How do you get a small protein to grip a surface that is mostly positive charge? That is the problem at this site on a bacterial methylated-DNA--protein-cysteine methyltransferase, a DNA repair protein. Long, flexible arginine and lysine side chains surround a few greasy patches, so a binder has to manage charge, hydrogen bonding and shape together.

The target sequence: MPAPVIVHTVIDSPVGPLMLGAVGDALCLCGFADHANSAPRSLARLRKLTGLPAHEGASAVLEEAARQLRDYFAGRSKRFDLPLKPIGTDFQQRTWRALQTIPHGETISYRQLAERIGHPRATRAAGLANGANPLAVIIPCHRVIAADGSLGGFGAGPAVKRRLLALEGVLVS

The starting 71-residue minibinder: DEEEEDDEALMAIASLLYKNGSDDDPKLMELLDPSSPKFKRFKRLMKKKYPSFEEMAKDKEAYKELLKIAR

Every structure and binding effect here comes from a prediction model, and nothing is measured. Each candidate is built on, and compared with, the best design so far, which I call the reference. Edited residues always belong to the binder.

## Candidate 1: Asp7 to Tyr

Applied to the starting binder, Asp7 to Tyr is predicted to be very detrimental to binding. Asp7, in helix 1, hydrogen bonds to the target's His119 and the Arg121 backbone, resting against both and Ala122. With Tyr, the model cannot place the binder reliably. A bulky ring probably cannot replace a short carboxylate against this loop.

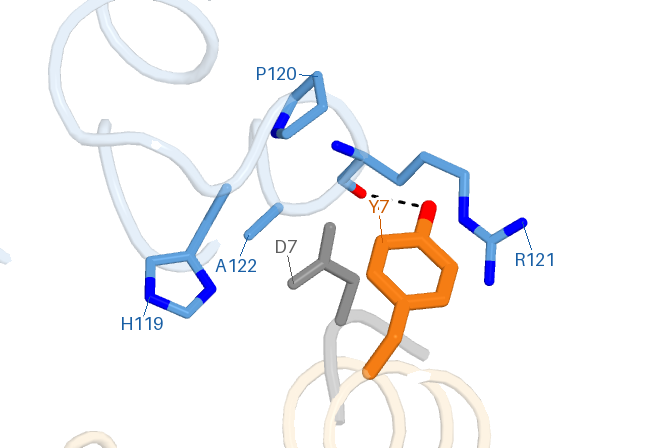
Asp7 to Tyr beside His119, Pro120, Arg121 and Ala122, with the old side chain gray, the new one orange and target residues blue. Throughout, dashed lines are the polar contacts of just the one model drawn; the discussion ignores those that don't recur across predictions.

## Candidate 2: Glu4 to Trp

Carrying Glu4 to Trp, the binder is probably stronger than the reference. Glu4, in helix 1, forms a salt bridge with the target's Arg121, while Trp makes no lasting contact with the target. The contacts don't explain the gain, but this becomes the reference.

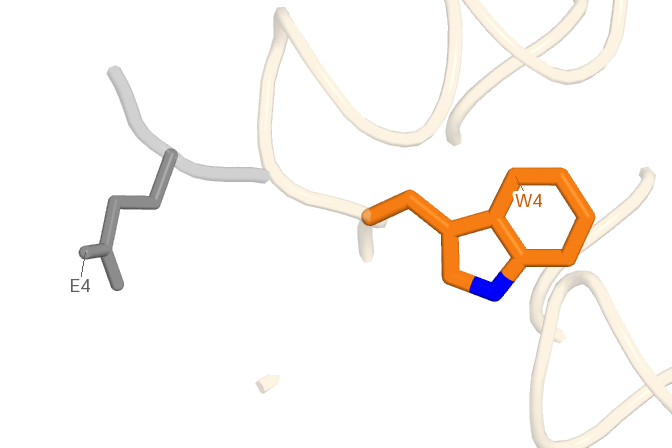
Glu4 to Trp, with the old binder overlaid on the new pose and no target residue near enough to draw.

## Candidate 3: Met11 to Gln

By the model's reckoning, the Met11 to Gln variant binds more strongly. In the reference, this helix 1 methionine only grazes the target's Arg121. Gln lies against Ala122 and Arg124 and hydrogen bonds to the backbone of Thr123 and Arg124. Its amide likely satisfies exposed backbone groups that a thioether serves poorly. The edit is kept.

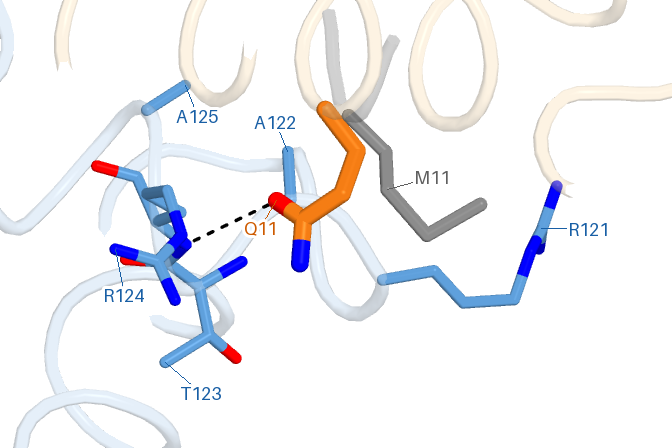
Met11 to Gln beside target residues Arg121 through Ala125.

## Candidate 4: Ala14 to Ser

The predicted outcome for Ala14 to Ser is a wash. Ala14, in helix 1, sits against the target's Arg124, Ala125 and Leu128, and Ser keeps all but Leu128. Elsewhere, the binder's Leu10 reaches Ala125 and Asp24 gains a backbone hydrogen bond with Arg45, while Gln11 stops packing against Arg124. These shifts may cancel. Ala stays.

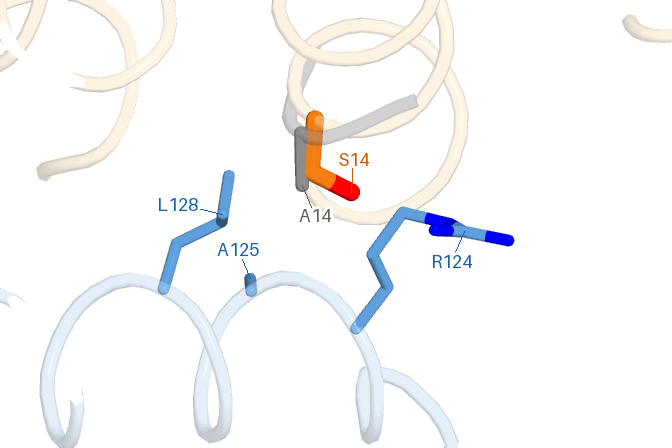
Ala14 to Ser beside the target's Arg124, Ala125 and Leu128.

## Candidate 5: Asp7 to Glu, Asp23 to Gln

When you put in Asp7 to Glu and Asp23 to Gln, predicted affinity falls sharply. Glu7 keeps the bond to the target's Arg121 backbone and adds a salt bridge with that arginine, but loses the His119 hydrogen bond and Ala122 contact. In the loop after helix 1, Gln23 leans on Leu128, and Asp23's backbone hydrogen bond with Arg45 is gone. The binder's Asp24 also pairs with Arg41, so new salt bridges are no guarantee. Either edit could be responsible, and both are dropped.

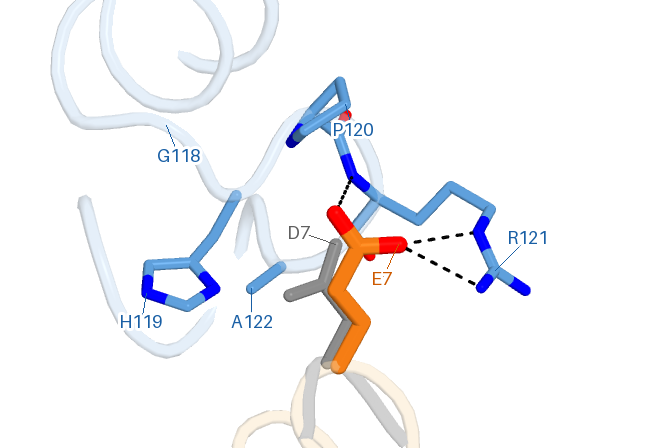
Asp7 to Glu beside target residues Gly118 through Ala122.

## Candidate 6: Asp23 to Lys

On its own, Asp23 to Lys is predicted to hurt binding badly. The reference has that backbone hydrogen bond with the target's Arg45, whereas the variant finds no convincing binding position. Reversing the charge near Arg41 and Arg45 plausibly turns attraction into repulsion, so Asp stays.

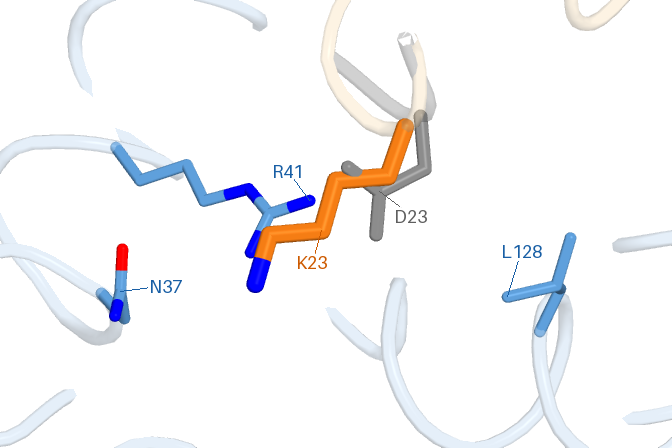
Asp23 to Lys, overlaid on the earlier design's pose, near the target's Asn37, Arg41 and Leu128.

## Candidate 7: Lys27 to Asp

With Lys27 to Asp, the binder probably holds on more tightly. Lys27, in helix 2, has no consistent partner on the target. Asp forms a salt bridge with the target's Lys48, and the binder's Asp24 gains one with Arg41. Trading a positive charge for a negative one appears to suit this basic helix. This is the new reference.

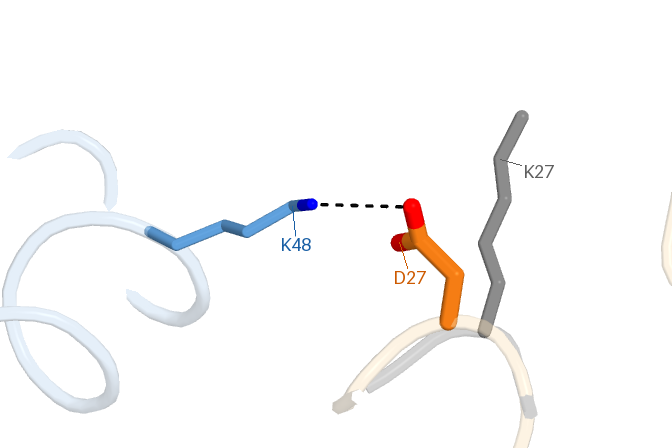
Lys27 to Asp beside the target's Lys48.

## Candidate 8: Gln11 to His

The model reckons the Gln11 to His variant about as good a binder as the reference. That is surprising, because His merely brushes the target's Arg121, giving up Gln's packing and backbone hydrogen bonds, and the binder's Glu8 loses its salt bridge with Arg121. The contacts don't account for the tie, which cautions against calling those bonds essential. Gln stays.

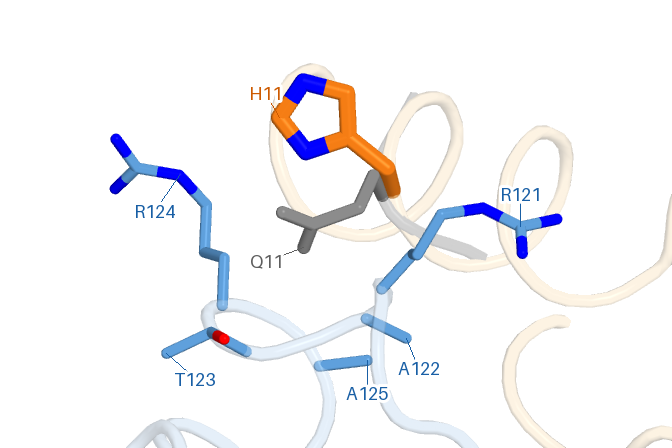
Gln11 to His beside target residues Arg121 through Ala125.

## Candidate 9: Leu10 to Trp

For Leu10 to Trp, the computed outcome is a heavy loss. Leu10, in helix 1, nestles among the target's Phe91, His119 and Ala122, and with Trp no dependable complex emerges. Both are hydrophobic, so the likely problem is that the indole is too big. Leu stays.

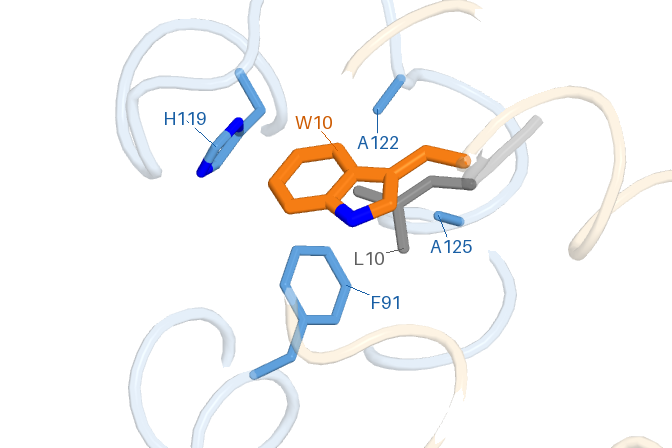
Leu10 to Trp beside the target's Phe91, His119, Ala122 and Ala125.

## Candidate 10: Glu8 to Lys, Gln11 to Arg

Put Glu8 to Lys and Gln11 to Arg into helix 1, and predicted affinity falls. Lys8 hardly reaches the target's Arg121, with which Glu8 had a salt bridge. Arg11 gives up Gln's backbone bonds and brings positive charge close to that same arginine. Farther off, the binder's Pro26 comes away from Lys48 and Leu49. Repulsion is a reasonable guess, though the edits can't be separated. Neither is kept.

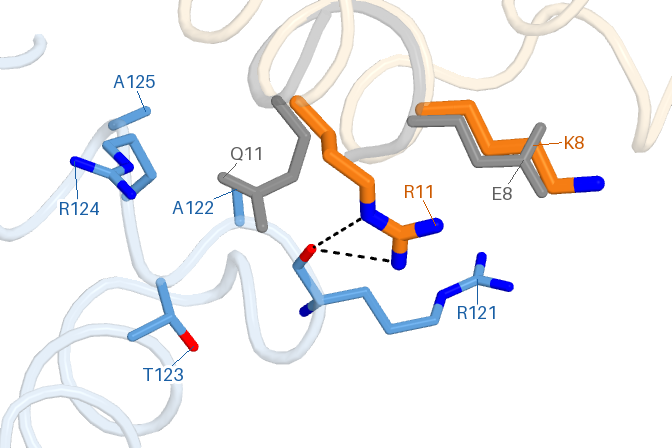
Gln11 to Arg and Glu8 to Lys, with target residues Arg121 through Ala125.

## Candidate 11: Glu30 to Ser

In helix 2, Glu30 to Ser is predicted to be detrimental. Either residue only skims the target's Thr89, and the binder's Met29 even gains contact with Leu128, so the contacts offer no explanation. Losing negative charge or helix stability might matter. Glu stays.

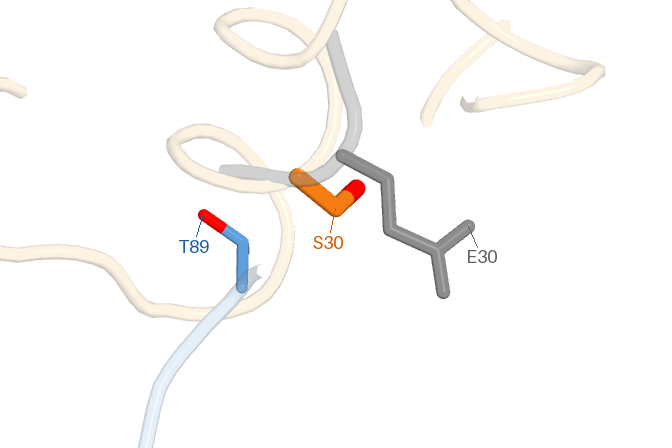
Glu30 to Ser beside the target's Thr89.

## Candidate 12: Ser15 to Thr

Carrying Ser15 to Thr, the binder probably binds much like the reference. Ser15, in helix 1, hydrogen bonds to the target's Arg124, while Thr makes only glancing contact. That bond seems to contribute little, perhaps because water competes for it. Ser stays.

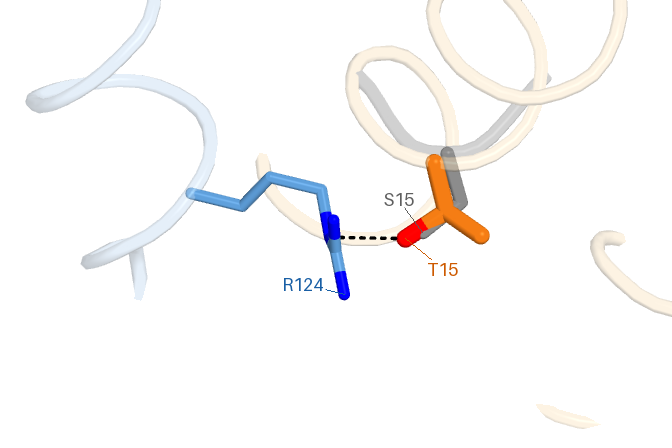
Ser15 to Thr beside the target's Arg124.

## Candidate 13: Leu32 to Glu

By the model's estimate, the Leu32 to Glu variant is a far weaker binder. Leu32, in the loop after helix 2, lightly touches the target's Phe91, Ala125 and Leu128. Glu retains only a faint Phe91 contact, while the binder's Met29 picks up Leu49 and Thr89. A carboxylate probably loses water against this nonpolar patch without finding a partner, despite the target's many arginines. Leu stays.

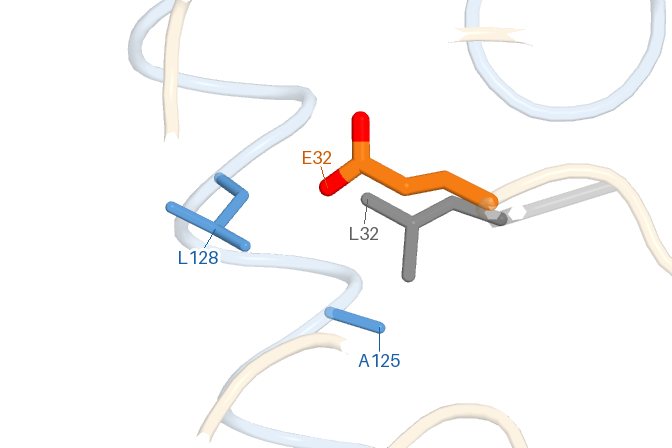
Leu32 to Glu beside the target's Ala125 and Leu128.

## Candidate 14: Pro26 to Asp, Asp33 to Thr

Together, Pro26 to Asp and Asp33 to Thr give a large predicted loss. Pro26, early in helix 2, fits against the target's Arg45, Lys48 and Leu49. Asp33, in the following loop, rests on Thr89 and Phe91 and hydrogen bonds to the Asp90 backbone, despite their matching charges. The variant has no trustworthy docked arrangement. Losing either the ring's packing or that bond could be the cause. Both edits are discarded.

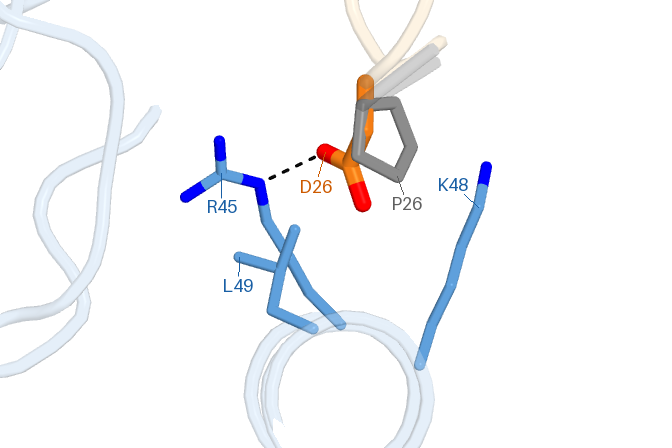
Pro26 to Asp beside the target's Arg45, Lys48 and Leu49.

## Candidate 15: Trp4 to Glu, Ser22 to Gly

When you put in Trp4 to Glu and Ser22 to Gly, predicted affinity rises. Trp4 by now lies against the target's Arg121, and Glu keeps that contact while restoring the salt bridge. Neither Ser nor Gly at loop position 22 engages the target steadily, but the neighboring Asp23 gains a backbone hydrogen bond with Arg45, and Asp24 a salt bridge to it. The binder's Leu32 settles onto Ala125, while Leu10 leaves Phe91.

Gly may let the loop bend more favorably, but neither edit can be credited alone, particularly as Trp beat Glu in candidate 2. Both are kept.

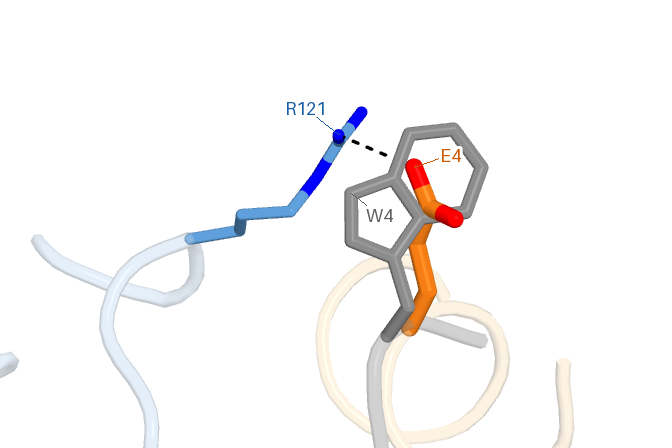
Trp4 to Glu beside the target's Arg121.

## What this target wants

Candidate 15 is the best design overall, with a confidently modelled interface and far better predicted binding than the start. Its net edits are Met11 to Gln, Ser22 to Gly and Lys27 to Asp.

The final sequence: DEEEEDDEALQAIASLLYKNGGDDDPDLMELLDPSSPKFKRFKRLMKKKYPSFEEMAKDKEAYKELLKIAR

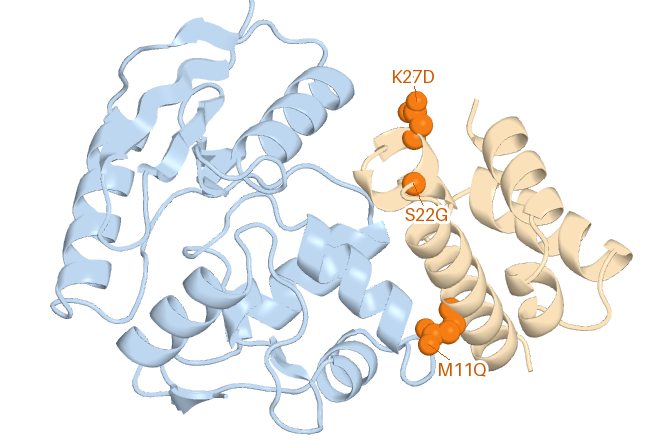
The final complex, with the target pale blue, the binder pale orange and side chains that differ from the start as orange spheres.

On helix 1, the predictions favor a short acid at position 7 against the target's His119 and Arg121, a moderately sized hydrophobe at 10, and a small residue at 14. Gln at 11 reaches the target backbone, though His does about as well. Glu4 and Glu8 pair with Arg121, but the preference at 4 is unsettled, and 15 accepts Ser or Thr.

Further along, they favor acids at 23, 24, 25 and 27, facing the target's Arg41, Arg45 and Lys48, and a nonpolar Leu32 over Ala125 and Leu128. Glu30 is worth keeping, as are Pro26 and Asp33, though those two were only changed together.

The predictions argue against big aromatics at 7 or 10, added positive charge near the target's arginines, and an acid at 32. Negative charge appears most useful where it meets a basic partner and leaves the hydrophobic packing intact.